# Substitutions in a nanobody designed against a DUF3426 domain-containing protein

The target was a DUF3426 domain-containing protein from unclassified Chloroflexota.

Target sequence: MQVFGQRSHHEPDLKYFVLPPYEIPDLIVTGGVVVENRGNAPANNVKIVLEYDDADAIKIHHLQVVSDVEYILRGGGERQSFATLRVRRLEPGKRLVIYYSGPRPIQPRVVVTNYEGAT

Starting nanobody, numbered sequentially along the chain: QVQLQESGGGLVQPGGSLRLSCAASGFTIRDYHMRWYRQAPGEEREFVAFIINGDDGTNYADSVKGRFTISRDNGKNTLYLQMNSLKPEDTAVYFCVADHEDFPASWGQGTQVTVSS

Here is the predicted structure of the unmutated complex.
Amino acid sequence: MQVFGQRSHHEPDLKYFVLPPYEIPDLIVTGGVVVENRGNAPANNVKIVLEYDDADAIKIHHLQVVSDVEYILRGGGERQSFATLRVRRLEPGKRLVIYYSGPRPIQPRVVVTNYEGAT
Amino acid sequence: QVQLQESGGGLVQPGGSLRLSCAASGFTIRDYHMRWYRQAPGEEREFVAFIINGDDGTNYADSVKGRFTISRDNGKNTLYLQMNSLKPEDTAVYFCVADHEDFPASWGQGTQVTVSS
Repeated sequence: MQVFGQRSHHEPDLKYFVLPPYEIPDLIVTGGVVVENRGNAPANNVKIVLEYDDADAIKIHHLQVVSDVEYILRGGGERQSFATLRVRRLEPGKRLVIYYSGPRPIQPRVVVTNYEGAT
Repeated sequence: QVQLQESGGGLVQPGGSLRLSCAASGFTIRDYHMRWYRQAPGEEREFVAFIINGDDGTNYADSVKGRFTISRDNGKNTLYLQMNSLKPEDTAVYFCVADHEDFPASWGQGTQVTVSS
């Protein structure tokens, strides 16, 4: 079946990028990951995993999520080397930011998935 | 009591292939984030590959992208690392790591991989 006029196709489009580190001299280094739905449909059952080296885990003092949508954060404690963020529904144009801080910069590895289910 | 047993290491020539296995017991591998790390003599441990719990989302170190593949077989409760196009700089002890939001990470004892002519 040929489909014409696909400009109105509705899909979520989850994008992320890692914020460059910001240093407050002699005090703290902050960083973050921004996750955004750049698509034109909701993203459902979103899972965001930040993974980092064990040495960096010992040095992370705080993880904070800034979001106008509801979320569940697990992991990301002082001795853990990853954090998992779950969002039931991320509407088009909505985003969240995961901030982290510690005595030195880290470079997290990020996986973002969603599950749209079958009808 | 989480237990991890790596196997499949050995001596291989440059350009060769190996498949590492990590047999897990005491937990269900699907429910854990699983990773491979490696450590060469005198070096710090280095991230190799990562597969998330419950899904097939993966990530790799830049040095192994396109050559290594992490996978798991939930039926056998076993994690794998397929290593192709091996180079001398891949020589290291490879560790399997199981990680969960509610528990400390568990490490295997490692398996030696040596890439040399």

All structures and binding effects described here are computed estimates that would need testing in the laboratory.

## Trial 1: p.Asp99Asn

Consider p.Asp99Asn in the nanobody's CDR3, which improved predicted binding over the starting design. Both side chains rested against target Phe82, so the contacts did not explain the gain. A neutral amide may have suited this aromatic neighbor better than a carboxylate, which is costly to shield from water. The variant became the working design.

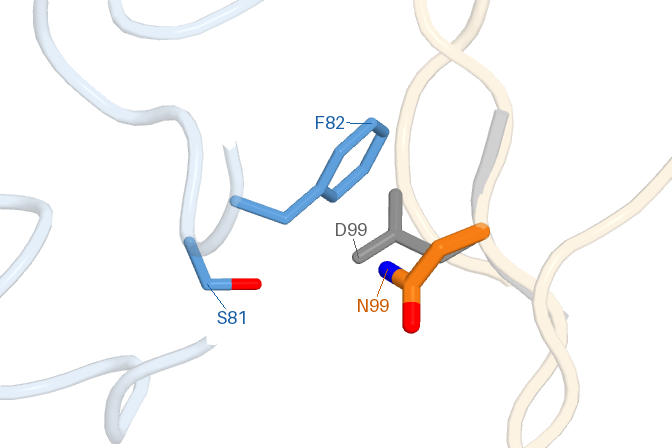
Close-up of p.Asp99Asn with target Ser81 and Phe82, showing the old side chain in gray, the new one in orange and target residues in blue. Each close-up shows one of several predicted models, with close polar atoms joined by dashes; the text follows the consensus of the predictions, so the two can differ.

## Trial 2: p.Gly54Ser

In the modelled complex, the CDR2 variant p.Gly54Ser bound about as favorably as the working design. Glycine and serine each only grazed target Lys47, and the added hydroxyl found no partner on the target. Gly54 was retained.

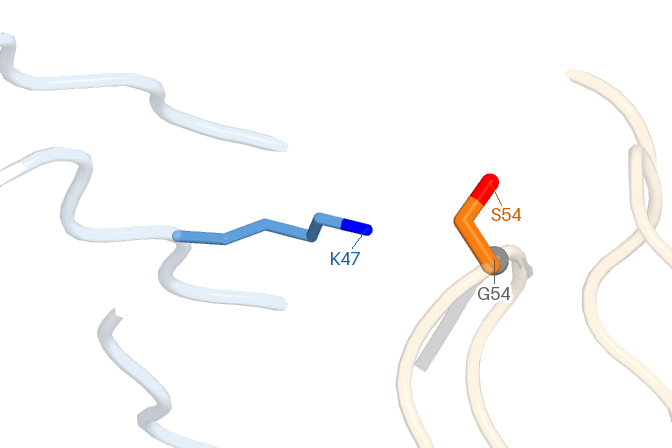
Close-up of p.Gly54Ser with target Lys47.

## Trial 3: p.Glu101Gln

In CDR3, p.Glu101Gln weakened predicted affinity. Gln101 kept the backbone hydrogen bond to target Gln80 and the packing against Phe82, but lost the glutamate's contact with Arg74 and its hydrogen bond to Thr84. Nanobody Asp102 also lost its salt bridge to target Arg74, and Tyr37 its hydrogen bond to target Glu51. Since glutamine is nearly the same shape as glutamate, the negative charge probably mattered. Glu101 was kept.

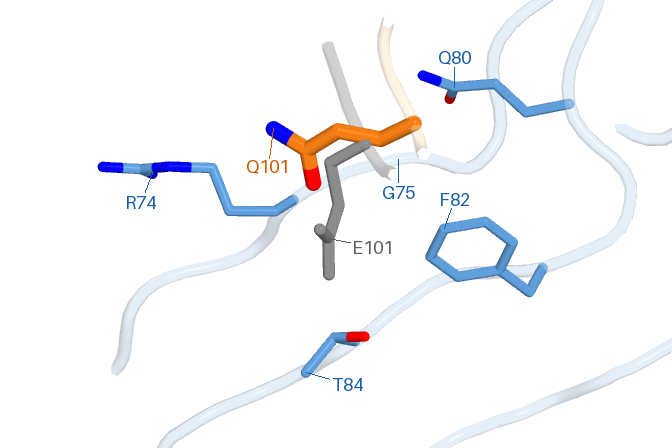
Close-up of p.Glu101Gln with target Arg74, Gln80, Phe82 and Thr84.

## Trial 4: p.Asn99Val

With p.Asn99Val in CDR3, the complex was predicted to remain about as stable. Valine lay against target Phe82 as asparagine had. Nanobody Arg35 gained a hydrogen bond to the backbone of target Ser81, while Tyr37 lost its bond to target Glu51. The amide appeared dispensable when another neutral side chain of similar size replaced it. Asn99 stayed.

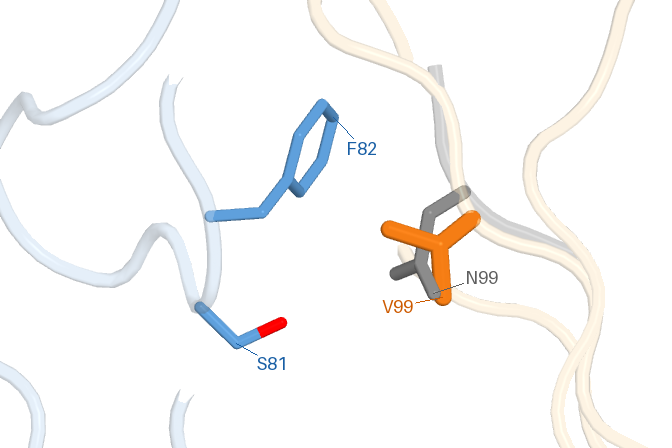
Close-up of p.Asn99Val with target Ser81 and Phe82.

## Trial 5: p.Asp102Glu

The CDR3 substitution p.Asp102Glu left predicted binding essentially unchanged. The longer glutamate gave up the aspartate's salt bridge to target Arg74 and merely brushed Gln80, and nanobody Glu101 lost its hydrogen bond to target Thr84. These losses carried no evident cost, perhaps because the loop kept its negative charge. The working design retained Asp102.

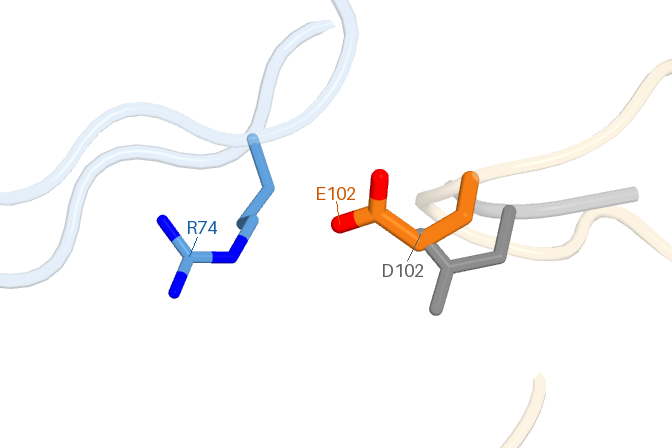
Close-up of p.Asp102Glu with target Arg74.

## Trial 6: p.Glu101Arg

The CDR3 variant p.Glu101Arg was predicted to bind less favorably than the working design. Arginine still lay against target Arg74 and Phe82, but brought a positive charge close to Arg74 and lost the hydrogen bond to Thr84. The salt bridge from nanobody Asp102 to target Arg74 also disappeared. Repulsion plausibly outweighed the new contacts, which included a hydrogen bond from nanobody Asn99 to target Ser81. The substitution was discarded.

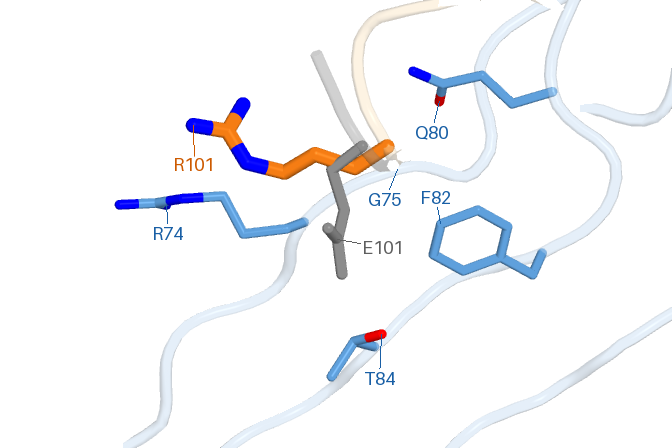
Close-up of p.Glu101Arg with target Arg74, Gln80, Phe82 and Thr84.

## Trial 7: p.Phe50Leu

For p.Phe50Leu in CDR2, computed affinity stayed about the same. Phenylalanine had covered Val49, Glu51 and Val111 on the target's strands, whereas leucine reached only Glu51. Nanobody His33 also lost its hydrogen bond to target Thr84. A smaller hydrophobic residue was apparently adequate, although the contacts alone would have suggested a penalty. Phe50 was kept.

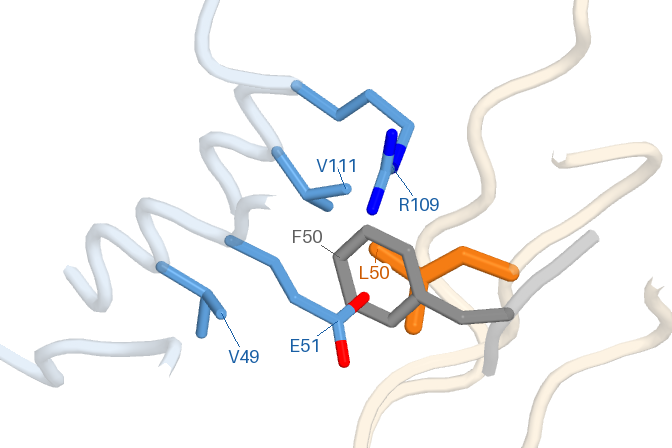
Close-up of p.Phe50Leu with target Val49, Glu51, Arg109 and Val111.

## Trial 8: p.Glu101Asp

With p.Glu101Asp in CDR3, the modelled complex held together about as well as before. The shorter aspartate no longer touched target Phe82, but preserved the contact with Arg74 and the hydrogen bonds to Gln80 and Thr84. Together with the glutamine and arginine variants, this suggested that charge mattered more than length here. Glu101 remained in place.

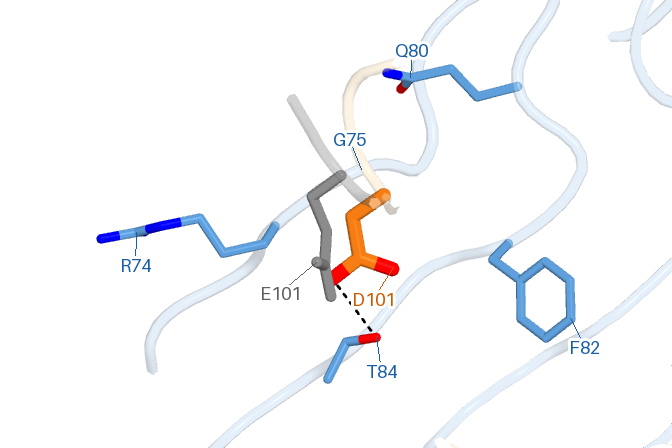
Close-up of p.Glu101Asp with target Arg74, Gln80, Phe82 and Thr84.

## Trial 9: p.Gly57Arg

Consider p.Gly57Arg in CDR2, which greatly worsened predicted binding. Glycine had made only glancing contact with target Val111 and Thr113, and the arginine variant could not be placed reliably on the target. A long, charged side chain may have lacked room, or the loop may have needed glycine's backbone flexibility. Gly57 was retained.

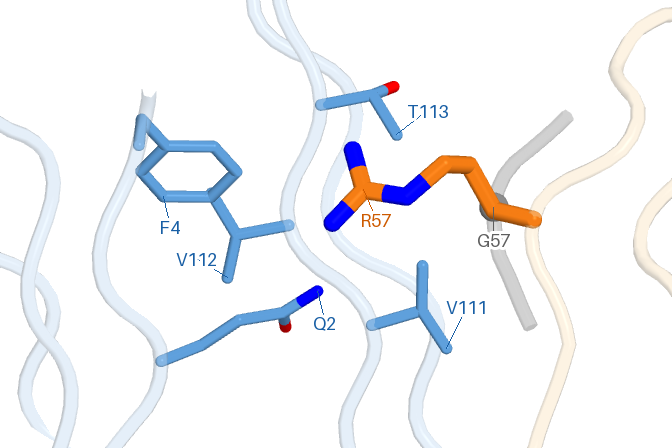
Close-up of p.Gly57Arg with target Val111, Val112 and Thr113.

## Trial 10: p.Phe103Ser

In the modelled complex, the CDR3 variant p.Phe103Ser bound more favorably than the working design. Phenylalanine had made no consistent target contact, and serine only skimmed target Gln80, so the benefit was probably indirect. Nanobody Arg35 and Phe50 gained packing against target Phe82, and Phe50 traded target Val49 for Arg109. Nanobody Glu101 meanwhile lost its contacts with target Gln80 and Phe82. Removing the bulky ring may have let the interface settle differently. This variant became the working design.

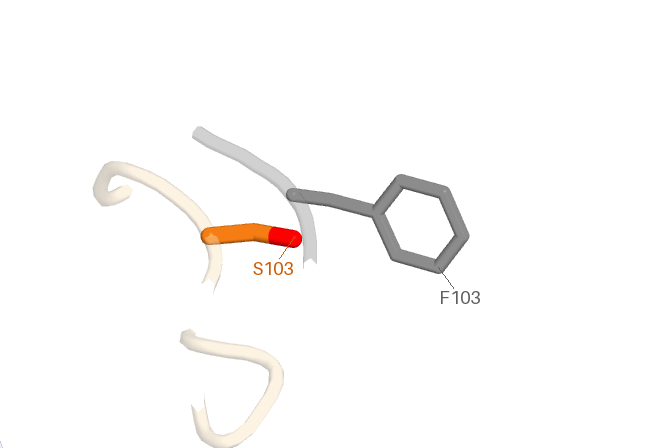
Close-up of p.Phe103Ser, with no target residue near enough to be drawn.

## Trial 11: p.Arg35Phe

In CDR1, p.Arg35Phe sharply weakened predicted affinity. Arginine had formed salt bridges with target Glu51 and Asp54, hydrogen-bonded to Ser81 and lain against Phe82. The variant yielded no dependable bound structure, probably because a nonpolar ring could not satisfy this acidic patch. Arg35 was kept.

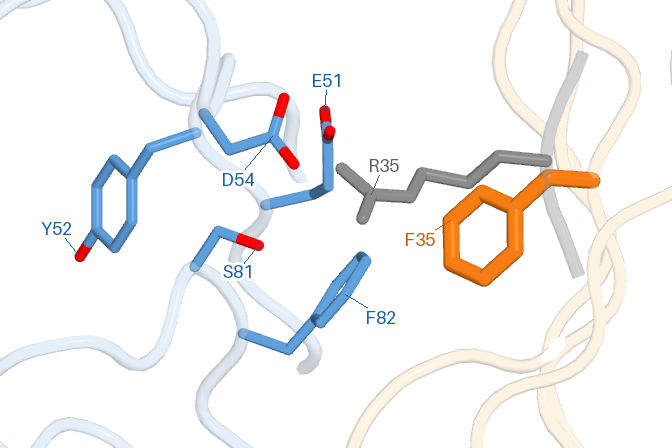
Close-up of p.Arg35Phe with target Glu51, Asp54, Ser81 and Phe82.

## Trial 12: p.Arg35Tyr

Owing to p.Arg35Tyr in CDR1, the complex was predicted to weaken greatly. Its binding geometry was again too uncertain for new contacts to be assigned. Tyrosine can donate a hydrogen bond, but this was apparently no replacement for a positive charge facing target Glu51 and Asp54. The working design was unchanged.

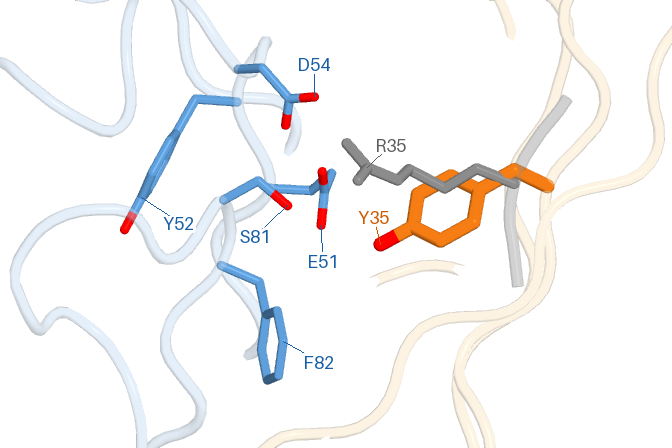
Close-up of p.Arg35Tyr with target Glu51, Asp54, Ser81 and Phe82.

## Trial 13: p.Ala105Ser

The CDR3 substitution p.Ala105Ser greatly improved predicted binding. Alanine had scarcely reached Asp54, in a helix of the target, whereas serine hydrogen-bonded to it. Nanobody Trp107 also came to rest against target Asp54, and Asp102 against target Arg74. The hydroxyl probably helped by giving the carboxylate a donor while adding little bulk. The substitution was carried into the working design.

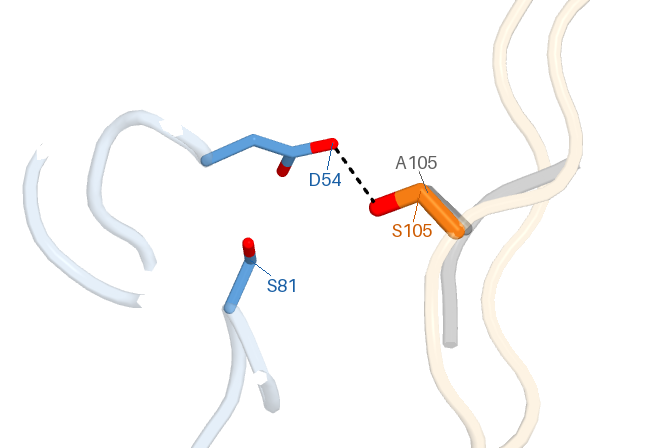
Close-up of p.Ala105Ser with target Asp54 and Ser81.

## Trial 14: p.Arg35Glu

The CDR1 variant p.Arg35Glu was predicted to bind far less favorably than the working design. Glutamate still lay against target Glu51 and Phe82, but the salt bridges to Glu51 and Asp54 and a hydrogen bond to the Tyr52 backbone were gone, and its own charge sat close to Glu51. Nanobody framework residues Tyr37 and Phe47 also lost packing against target Asp53 and Glu51, respectively. As with the aromatic variants, the result pointed to a need for positive charge. Arg35 stayed.

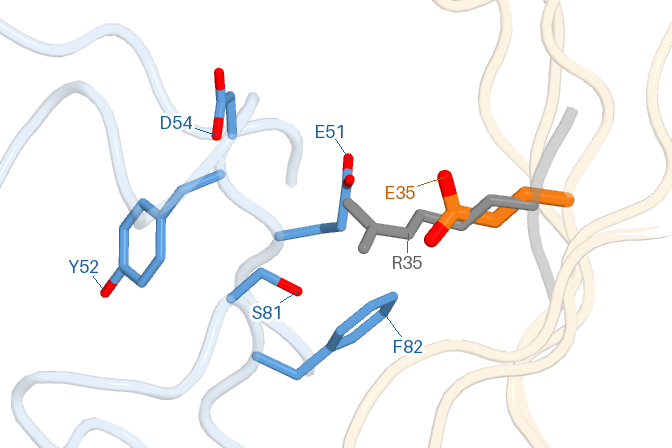
Close-up of p.Arg35Glu with target Glu51, Tyr52, Asp54 and Phe82.

## Trial 15: p.Glu101Arg

Retested in the updated CDR3, p.Glu101Arg markedly lowered computed affinity. Glu101 now formed a salt bridge with target Arg86, lay against Arg74 and Thr84, and shared a backbone hydrogen bond with Gly75. Arginine lost these interactions, contacted target Gln80 and Phe82 instead, and again placed like charge near Arg74. The added loss of the Arg86 pairing may explain why the penalty was larger than in trial 6. Glu101 was retained.

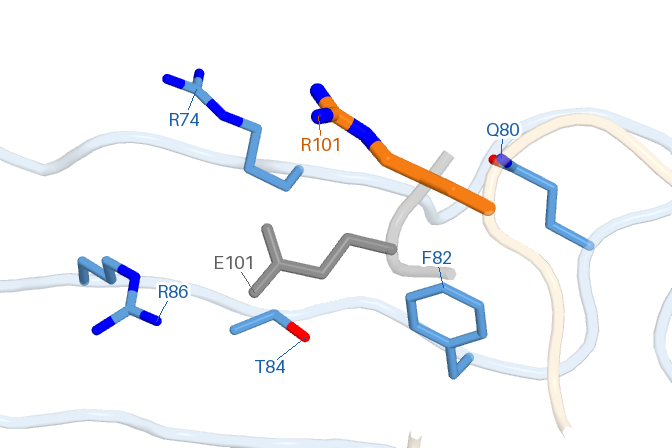
Close-up of p.Glu101Arg with target Arg74, Gln80, Phe82 and Arg86.

## Trial 16: p.Asn99Ser

With p.Asn99Ser in CDR3, the modelled complex became much weaker. Serine still touched target Phe82, so the direct contact did not account for the decline. Among other rearrangements, nanobody His33 lost its hydrogen bond to target Thr84, Glu101 its salt bridge to target Arg86, and Asp102 its packing against target Arg74. Serine may have been too small to support the loop, although valine had been tolerated in an earlier working design. Asn99 was kept.

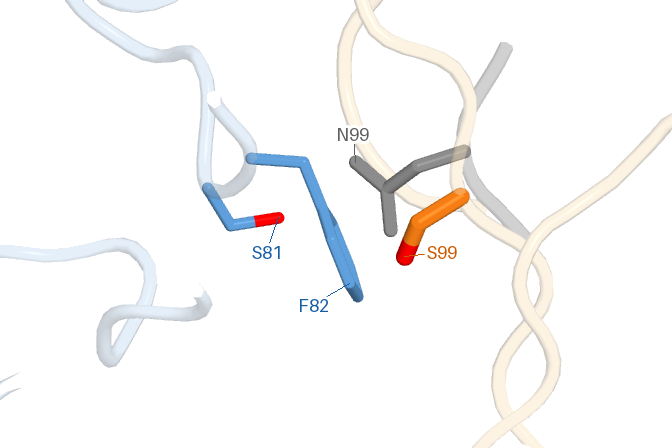
Close-up of p.Asn99Ser with target Ser81 and Phe82.

## Trial 17: p.Phe50Trp

Consider p.Phe50Trp in CDR2, which substantially worsened predicted binding. Tryptophan kept the phenylalanine's contacts with target Glu51, Phe82, Arg109 and Val111 and added Val49. However, nanobody Arg35 lost its packing against target Glu51 and its hydrogen bond to the Tyr52 backbone, and His33 lost its bond to target Thr84. Because the smaller leucine had been tolerated, the larger ring probably crowded its neighbors. Phe50 remained.

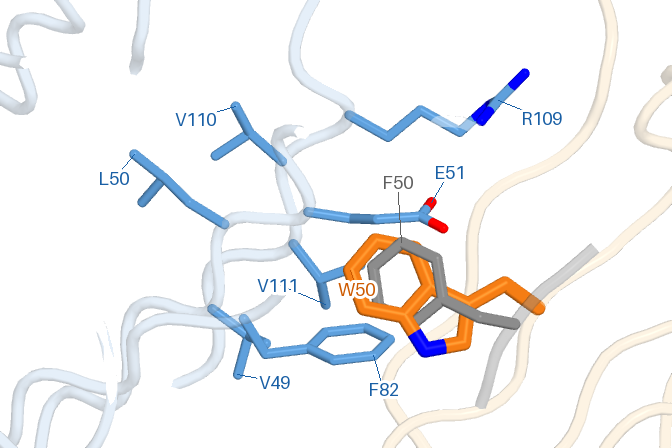
Close-up of p.Phe50Trp with target Val49, Glu51, Phe82, Arg109 and Val111.

## Trial 18: p.Asp102Asn

In the modelled complex, the CDR3 variant p.Asp102Asn was predicted to bind less favorably than the working design. Aspartate had lain against target Arg74 and made hydrogen bonds with Gly75 and Gln80, whereas asparagine only rested on Gly75. Nanobody Glu101 also lost its packing against target Arg74 and Thr84. Given the earlier tolerance of glutamate, the missing negative charge was the likely cause. Asp102 was retained.

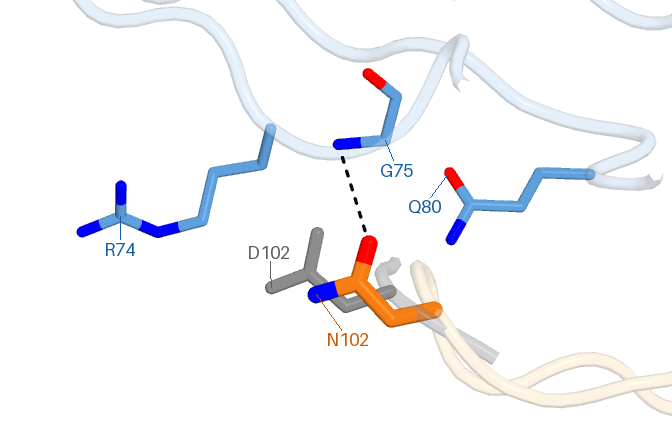
Close-up of p.Asp102Asn with target Arg74, Gly75 and Gln80.

## Final design and features favored by the predictions

The best design overall was p.Asp99Asn + p.Phe103Ser + p.Ala105Ser, from trial 13. It had a confidently modelled interface and was predicted to bind far better than the starting nanobody.

Final sequence: QVQLQESGGGLVQPGGSLRLSCAASGFTIRDYHMRWYRQAPGEEREFVAFIINGDDGTNYADSVKGRFTISRDNGKNTLYLQMNSLKPEDTAVYFCVANHEDSPSSWGQGTQVTVSS

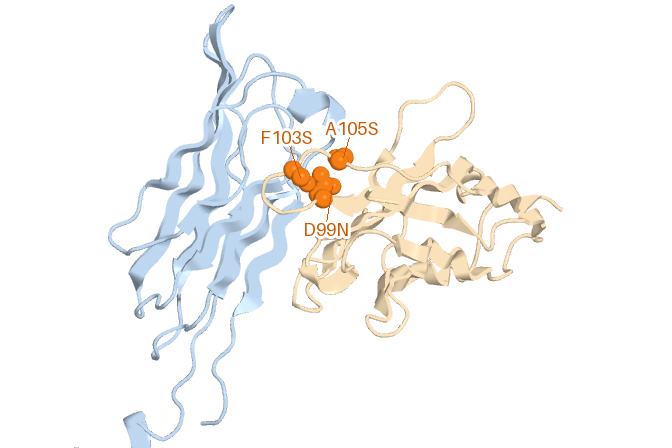
The whole final complex, with the target in pale blue, the nanobody in pale orange and side chains that differ from the start as orange spheres.

The predictions favored matching charges in two regions. The target's acidic Glu51 and Asp54 called for arginine at nanobody position 35, supported by a small hydrogen-bond donor, serine, at 105. The target's basic Arg74 and Arg86 suited acidic residues at nanobody positions 101 and 102, where either aspartate or glutamate was tolerated when tested.

Around target Phe82, the models preferred a neutral, medium-sized residue such as asparagine or valine at nanobody position 99, and phenylalanine or leucine at 50. Serine was favored over phenylalanine at 103, despite making little contact. Nanobody His33, Tyr37, Phe47, Ile52, Asn53, Asp55, Asn59 and Trp107 completed the interface but were never varied, so their preferences remained unknown.

The changes to avoid, according to the predictions, were removing or reversing the charge at nanobody position 35 or 101, neutralizing 102, shrinking 99 to serine, and adding bulk with tryptophan at 50 or arginine at 57.